The site on this DUF4339 domain-containing protein poses a mixed chemical problem: exposed hydrophobic side chains lie among many acidic ones, on short helices and loops. A binder has to cover the greasy surface without stranding charges or polar groups away from water.

Target sequence: MDKVWYYMKSDRQKFGPFSDDELVGLIRNGILEGKDFIWMPDLEGWLRIEDTIYSVFIAEEERTEE

Starting antibody Fv: VH: QVQLVESGGGVVQPGRSLRLSCASSGFTFSSYNMHWVRQPPGKGLEWVAFINSDGSRKYYSDSVKGRFTISRDNSKNTVYLQMNSLRAEDTALYYCARESDGEELSKALEYWGQGTLVTVSS VL: EIVLTQSPSSLSASVQDRVTITCRASQVVLEYVAWFQQKPGKAPKLLIYAADKLQSGVPSRFRGSGSGTDFTLTISSLQPEDFATYYCQQVMLKKRTFGGGTKVDIK

Here is the predicted structure of the unmutated complex.
């Protein structure tokens, strides 16, 4: 279960690789926000963090949606 | 012991509204994400809605978006489903369910109520 | 959006049979699949989470496997209490979806 994540911010610049734990840390610390994208090789395309199970780690002061 | 008890179901005409409640006990309600899942009689399960622990994030299935609103009152340990503009296809047994806690990325629906029946019929 | 297709939709089996149920996702969901058992008139009961992890209190004859798009629930030796309907659920996306269910009946 070696997930290898990449992320992309609004400027389309891509960063990686990150482990699953590293990705979660980036989200908890607010470096990644709900509108940012994540991807790994097995996925068909980029997913917004807020649309995935990883959204549970989003910092609360970053949340703006009901 | 964890308990979830749904109420507010009934028989209503199309176009009407109902509000469902899910009263909880046996856990720290304000720490858990909650869901509504429905099951039409004799059919499969359909996820309906999600609300996170403080109520700041809500998600809906496409079938109910714009008509249903999930909410919670952490002081009353209760989650709600306001159902507007009801249609015949909304007829179902409505369950509330509690998401698992923890760092695991499973977020399984560990505990379920027994459901409350909503029948939308002329 | 993510459709889960379960096979078969129903099956008949005898006590002590090995039963295999499949769940195929229309998109990659990694290991984020759960399995539920539901008996008539009862709420669903969680069996398996994260594709292959056994929920506390669930007998070890239940086993989940798979990742990506193809998932399997296996009951190694069917018991009388296992006659029920089984559902898979994807948890990868916040907008969760269930499979259509597999009814396991007495032969």
């Amino acid at each position: 279960m070696d997930k290898v994540w990449y992320y992309m911010k609004s400027d389309r610049q891509k960063f990686g690789p990150f482990s699953d734990d590293e990705l979660v840390g980036l989200i908890r610390n607010g470096i990644l926000e709900g509108k940012d994208f994540i991807w790994m090789p097995d996925l068909e395309g980029w997913l917004r963090i807020e649309d995935t199970i990883y959204s549970v780690f989003i910092a609360e002061e970053e949340r703006t949606e009901e | 012991q964890v308990q979830l008890v749904e109420s507010g179901g009934g028989v209503v005409q199309p176009g009407r509204s109902l509000r469902l409640s899910c009263a909880s006990s046996g856990f720290t309600f304000s720490s858990y994400n909650m869901h509504w899942v429905r099951q039409p009689p004799g059919k499969g399960l359909e996820w309906v809605a999600f609300i996170n622990s403080d109520g700041s994030r809500k998600y809906y299935s496409d079938s109910v978006k714009g008509r249903f609103t999930i909410s919670r009152d952490n002081s009353k340990n209760t989650v709600y489903l306001q159902m507007n503009s009801l249609r015949a296809e909304d007829t179902a047994l409505y369950y509330c369910a509690r998401e698992s806690d923890g760092e695991e990325l499973s977020k399984a629906l560990e505990y379920w109520g027994q459901g409350t029946l909503v029948t939308v019929s002329s | 959006e993510i459709v889960l297709t379960q096979s078969p939709s129903s099956l008949s089996a005898s006590v002590q049979d090995r039963v295999t149920i499949t769940c195929r996702a229309s998109q990659v969901v990694l290991e984020y699949v759960a399995w539920f058992q539901q008996k008539p008139g009862k709420a669903p009961k969680l069996l398996i989470y994260a594709a292959d992890k056994l929920q506390s209190g669930v007998p070890s004859r239940f086993r989940g496997s798979g990742s990506g798009t193809d998932f399997t629930l296996t009951i190694s030796s069917l018991q009388p209490e296992d006659f029920a309907t089984y559902y898979c659920q994807q948890v990868m996306l916040k907008k969760r979806t269930f499979g259509g269910g597999t009814k396991v009946d007495i032969k």

All structures and outcomes here are computed predictions, and none comes from an experiment. Binder residues carry H: for the heavy chain or L: for the light chain, numbered sequentially along each, while target residues have no prefix. Each candidate is built on the best design so far, called the reference, and compared with it.

The first candidate is H:E103Y + L:V91W + L:L93R + L:K94H. H:Glu103 in CDR-H3 forms a salt bridge with Arg28. In CDR-L3, L:Val91 grazes Ile53, L:Leu93 grazes Leu47, Asp51 and Thr52, and L:Lys94 shares a backbone hydrogen bond with Asp51. It scores far below the reference. No reliable pose emerges, so the lost charge pair and crowding in CDR-L3 are only possible causes.

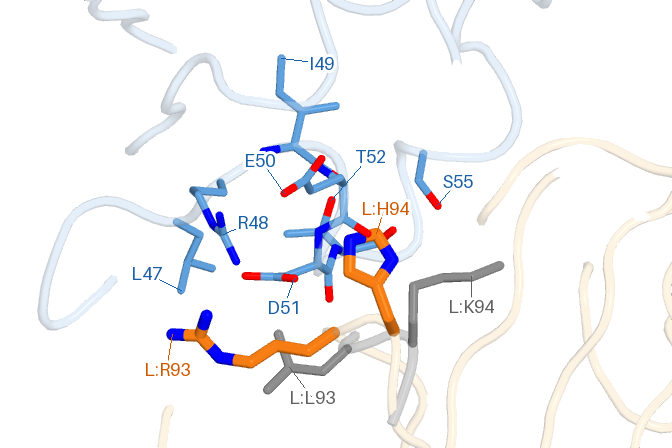
L:K94H and L:L93R near Leu47, Asp51 and Thr52, with old side chains gray, new ones orange and target residues blue. Each close-up shows one of several predicted models, with close polar atoms joined by dashes; the text follows the consensus of the predictions, so the two can differ.

H:L105P + H:K107N + L:Y32F + L:M92L alters four residues that meet Ile53. H:Leu105 also covers Tyr54 and Phe57, H:Lys107 touches Val56, L:Tyr32 in CDR-L1 hydrogen-bonds to Lys3 and Tyr54, and L:Met92 rests on Leu43. Predicted binding is far weaker. The binder cannot be placed with confidence, perhaps because nonpolar cover and the tyrosine hydroxyl are removed together.

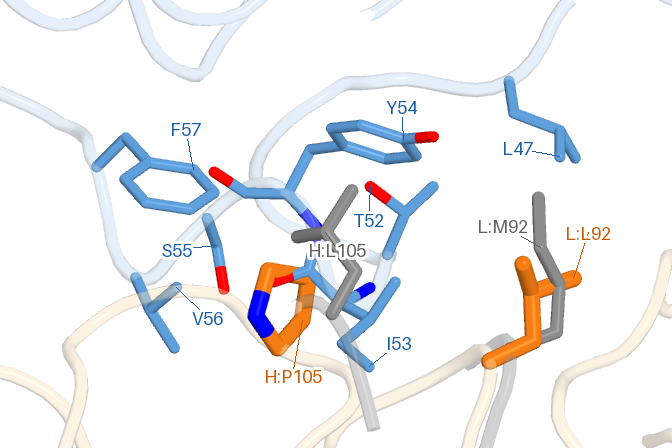
H:L105P and L:M92L around Ile53, Tyr54 and Phe57.

In H:N52R + H:L105Q + H:K107F + L:L93F, the old H:Asn52 in CDR-H2 has no lasting contact, H:Leu105 and H:Lys107 lie against the Ile53 patch, and L:Leu93 only brushes the target. This candidate is predicted to bind more tightly and becomes the reference.

H:Arg52 now hydrogen-bonds to the backbone of Val56 and Ile58, and H:Gln105 to Asp21. H:Phe107 covers Ile53 and Phe57, and L:Phe93 sits on Leu47. The pose shifts, bringing H:Phe50 onto Val56 and moving the hydrogen bonding of H:Tyr59 from Glu50 to Ser55. Arginine's reach toward backbone carbonyls and the rings' broad nonpolar faces plausibly help, though no single change can be credited.

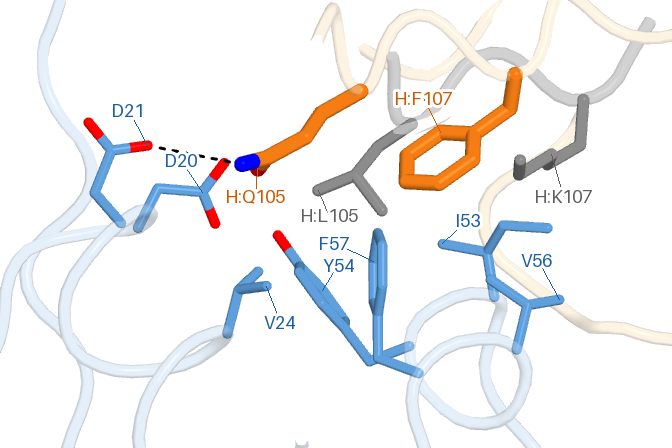
H:L105Q and H:K107F with Asp21, Ile53 and Phe57.

H:G102D + L:Y32F replaces a CDR-H3 glycine that skims Arg28 and Phe57, and the tyrosine bonded to Lys3 and Tyr54. The pair scores below the reference. L:Phe32 keeps the packing but cannot make the hydrogen bonds, and H:Asp102 finds no steady partner. H:Gln105 loses Asp21, which now lies near the like-charged H:Glu103. Either the missing hydroxyl or the added acid could be responsible.

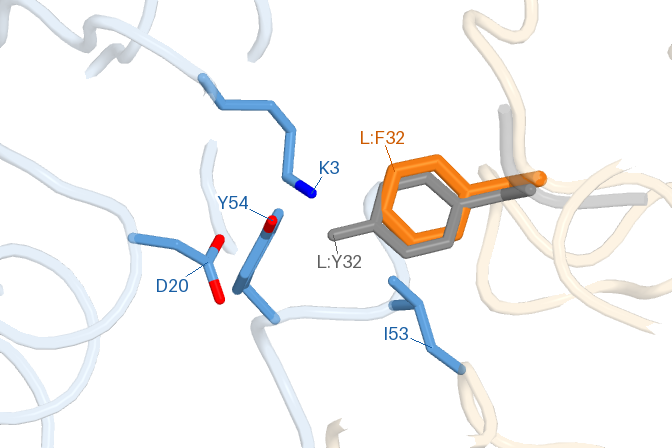
L:Y32F beside Lys3, Ile53 and Tyr54.

H:Q105P + L:F93L exchanges the glutamine bonded to Asp21 and the ring lying on Leu47. Predicted binding is weaker. H:Pro105 touches Phe57 but has no donor for Asp21, the salt bridge to Arg28 disappears, and L:Leu93 makes only glancing contacts. Proline may reshape CDR-H3, while leucine seems to cover Leu47 less well in this pose.

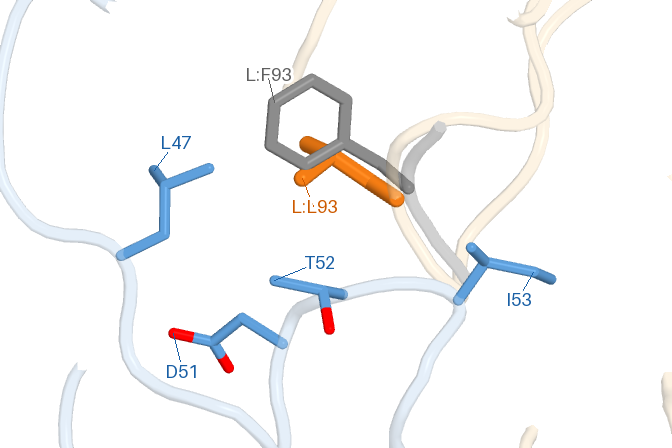
L:F93L among Leu47, Asp51, Thr52 and Ile53.

Next comes H:Y59F + L:Y32I + L:V91P + L:R96H. H:Tyr59 hydrogen-bonds to Ser55 and L:Tyr32 to Lys3 and Tyr54, while L:Val91 and L:Arg96 just reach Ile53. The candidate is predicted to bind far more weakly. There is no dependable pose to inspect, but losing both hydroxyls and constraining CDR-L3 with proline are plausible costs.

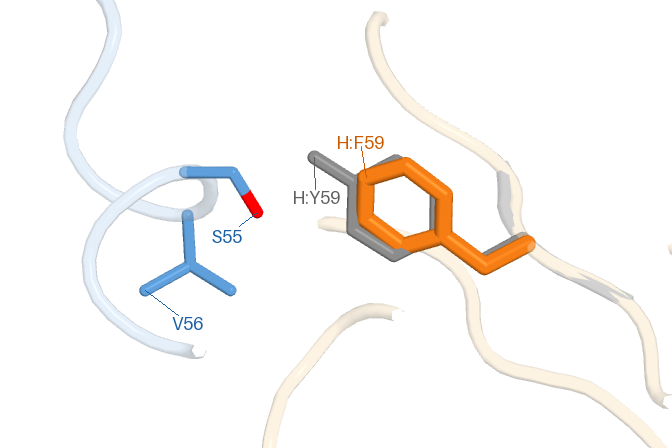
H:Y59F next to Ser55 and Val56.

H:R52M + H:S56T stays within CDR-H2, where H:Arg52 bonds to the backbone of Val56 and Ile58 and H:Ser56 brushes Glu61. It scores below the reference. H:Met52 leans on Val56 but cannot replace those bonds, and H:Thr56 still only brushes Glu61. H:Arg57 picks up the Ile58 backbone, yet bonds to Asp21, Arg28 and the Ser55 side chain vanish. The loss of arginine looks the likelier cause.

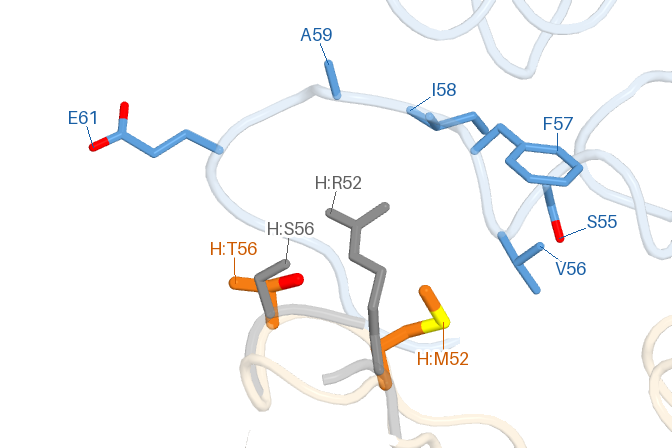
H:R52M and H:S56T along Val56, Ile58 and Glu61.

H:R57N + H:Q105V + L:Y32V + L:V91I involves H:Arg57, which lies on Ile58 and bonds to the Glu60 backbone. The other three are the partner of Asp21, the partner of Lys3 and Tyr54, and a valine at the edge of Ile53. Predicted binding is much weaker. The pose is uncertain, possibly because hydrogen bonds are stripped from several loops at once.

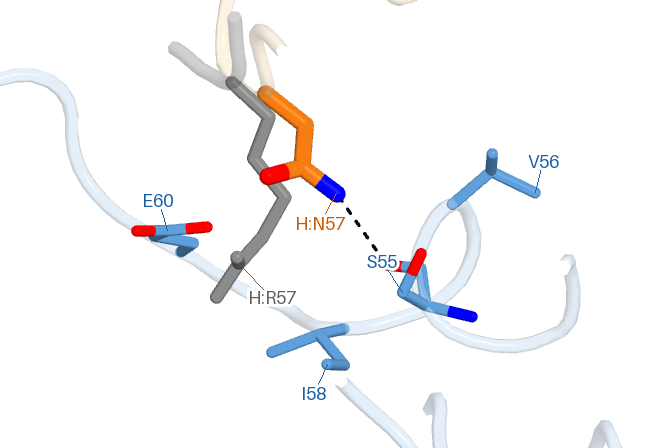
H:R57N near Ile58 and Glu60.

H:R52S + H:Y59F + L:F93Y + L:R96Y changes the CDR-H2 residues bonded to Ser55, Val56 and Ile58, the ring on Leu47, and an arginine grazing Ile53. The result scores far below the reference. H:Ser52 has no stable contact, H:Phe59 hardly reaches Ser55, and the links to Asp21 and Arg28 are gone. L:Tyr93 and L:Tyr96 pack against Leu47 and Ile53 respectively, which apparently cannot offset the heavy chain's polar losses.

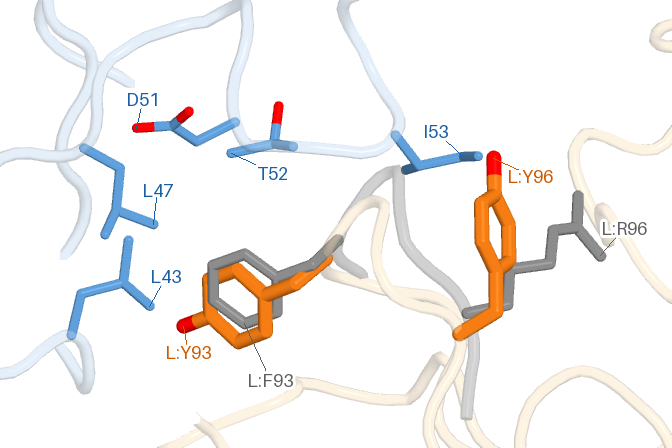
L:F93Y and L:R96Y with Leu47 and Ile53.

With H:Y59H + L:F93P, the residues replaced are the tyrosine bonded to Ser55 and the phenylalanine on Leu47. This design is predicted to bind much more weakly, and it yields no trustworthy pose. Histidine may lack tyrosine's reach, and proline both removes an aromatic face and restricts the backbone beside the bond to Asp51.

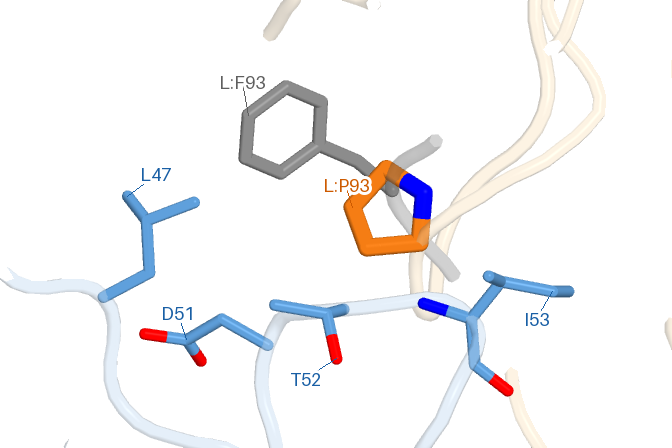
L:F93P near Leu47, Asp51 and Thr52.

H:F50L + H:R57G shortens two CDR-H2 side chains, one covering Val56 and the other meeting Ile58 and the Glu60 backbone. Predicted binding is weaker. Neither new residue holds a contact, the bonds to Ser55 and Arg28 are lost, and H:Asp54 sits close to the like-charged Glu60. The larger side chains probably help seat this loop.

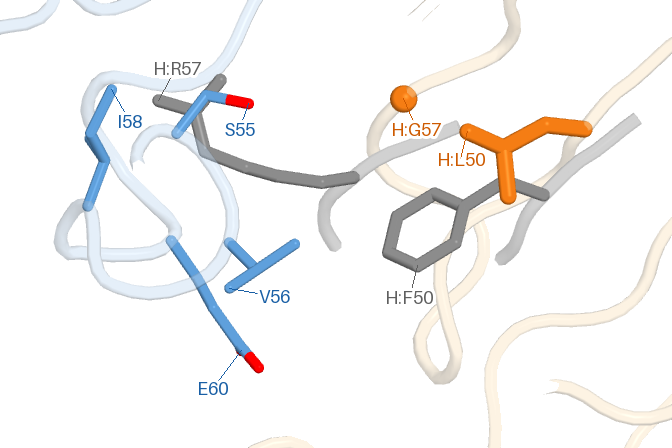
H:R57G and H:F50L facing Val56, Ile58 and Glu60.

H:G102V + L:D52S replaces the glycine skimming Arg28 and Phe57, along with a CDR-L2 aspartate that has no steady contact. It scores above the reference, and both changes are carried forward. H:Val102 packs against Phe57 and H:Arg57 gains Glu62, while L:Ser52 stays off the target. Valine likely extends the hydrophobic cover in a way aspartate could not, though removing a negative charge may also help against an acidic target.

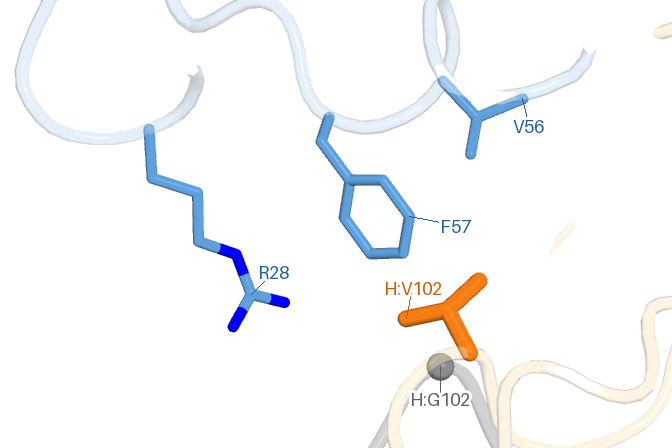
H:G102V with Arg28, Val56 and Phe57.

H:R52N + H:Q105L + L:Y32F + L:F93L restores three starting residues and removes a hydroxyl. The outgoing side chains meet, in order, the backbone of Val56 and Ile58, Asp21, Lys3 and Tyr54, and Leu47. Predicted binding is far weaker. H:Leu105, L:Phe32 and L:Leu93 find packing on Phe57, Ile53 and Leu47, but H:Asn52 has no partner, and CDR-H2 also loses its bonds to the Ser55 and Glu60 backbone. Packing seems a poor substitute for these hydrogen bonds.

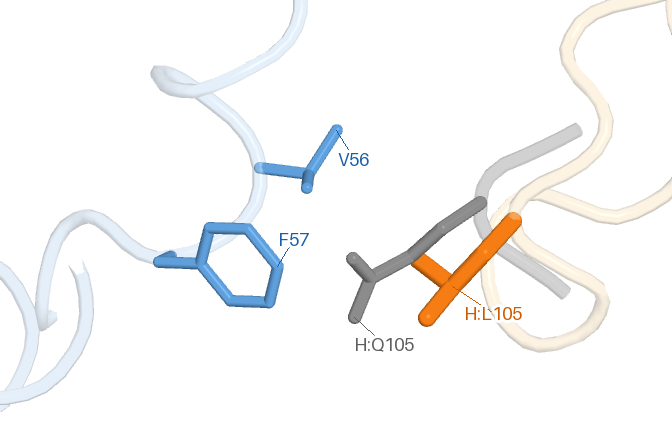
H:Q105L beside Val56 and Phe57.

H:R52N + H:R57E + H:E103D + H:F107N alters both backbone-binding arginines, the partner of Arg28, and the ring over Ile53 and Phe57. It scores far below the reference. Without a credible pose the cause is uncertain, but the changes put an acid near Glu60 and Glu62, shorten the reach to Arg28 and set an amide against a hydrophobic patch.

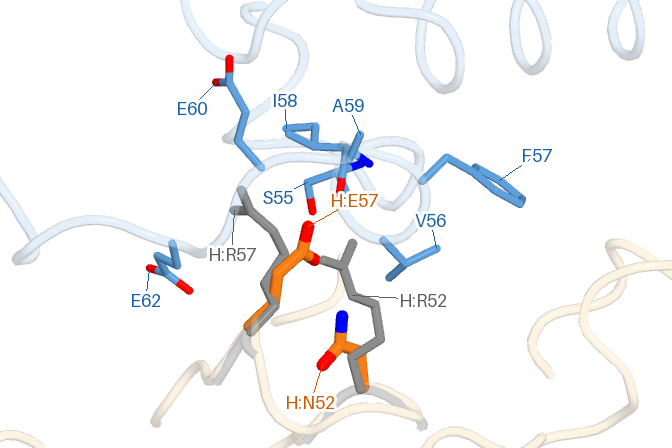
H:R57E and H:R52N near Val56, Ile58, Glu60 and Glu62.

In H:S56T + H:L109F + L:M92L + L:K94I, the old H:Ser56 touches Glu61 and H:Leu109 has no regular contact. L:Met92 and L:Lys94 pair backbone to backbone with Ile53 and Asp51, and the lysine also bonds to the Glu50 backbone. The candidate is predicted to bind more tightly and is kept.

Both backbone pairings survive, while L:Leu92 adds packing on Leu47 and L:Ile94 on Ile53. H:Thr56 meets Glu60, and H:Phe109 stays clear of the target. H:Arg52 and H:Val102 close onto Val56, H:Tyr59 returns from Ser55 to Glu50, and H:Arg57 releases Glu60 and Glu62. Better nonpolar cover by CDR-L3 is a reasonable explanation, but no change is isolated, and H:S56T and L:M92L each also appear in a losing candidate.

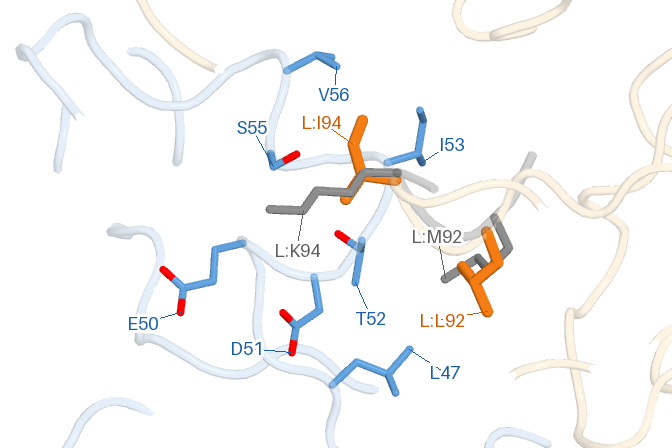
L:K94I and L:M92L with Leu47, Asp51 and Ile53.

This design is the best overall and scores far above the start, with a confidently predicted interface.

Final sequence: VH: QVQLVESGGGVVQPGRSLRLSCASSGFTFSSYNMHWVRQPPGKGLEWVAFIRSDGTRKYYSDSVKGRFTISRDNSKNTVYLQMNSLRAEDTALYYCARESDVEEQSFAFEYWGQGTLVTVSS VL: EIVLTQSPSSLSASVQDRVTITCRASQVVLEYVAWFQQKPGKAPKLLIYAASKLQSGVPSRFRGSGSGTDFTLTISSLQPEDFATYYCQQVLFIKRTFGGGTKVDIK

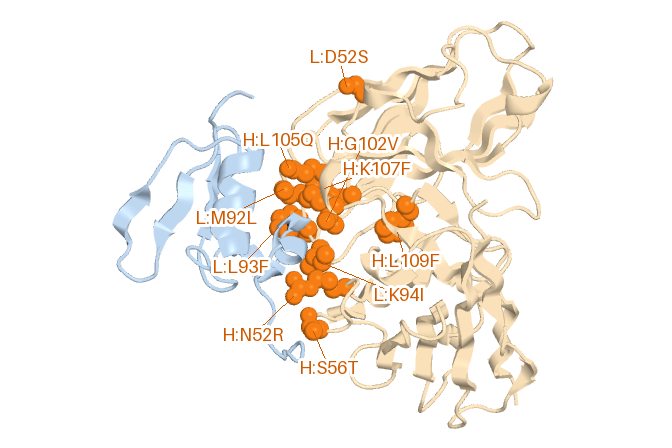
The final complex, with the target pale blue, the binder pale orange and side chains that differ from the start as orange spheres.

The predictions favor a binder that covers Leu47, Ile53, Val56 and Phe57 with nonpolar side chains: rings at H:Phe50, H:Phe107 and L:Phe93, and branched aliphatics at H:Val102, L:Leu92 and L:Ile94. L:Leu30 extends that cover to Trp5, Met40 and Leu43, and the CDR-L3 backbone pairs with Asp51 and Ile53.

Around this core they favor polar groups with enough reach: H:Arg52 to the backbone of Val56 and Ile58, H:Gln105 to Asp21, H:Glu103 to Arg28, L:Tyr32 to Tyr54, and H:Tyr59 to Glu50 or Ser55, with H:Arg57 lying along Ile58. Because the changes come in groups, the warnings are patterns. The predictions disfavor trading those polar groups for packing alone, shortening the CDR-H2 arginines, adding acids at H:57 or H:102, and putting proline into either CDR3 loop.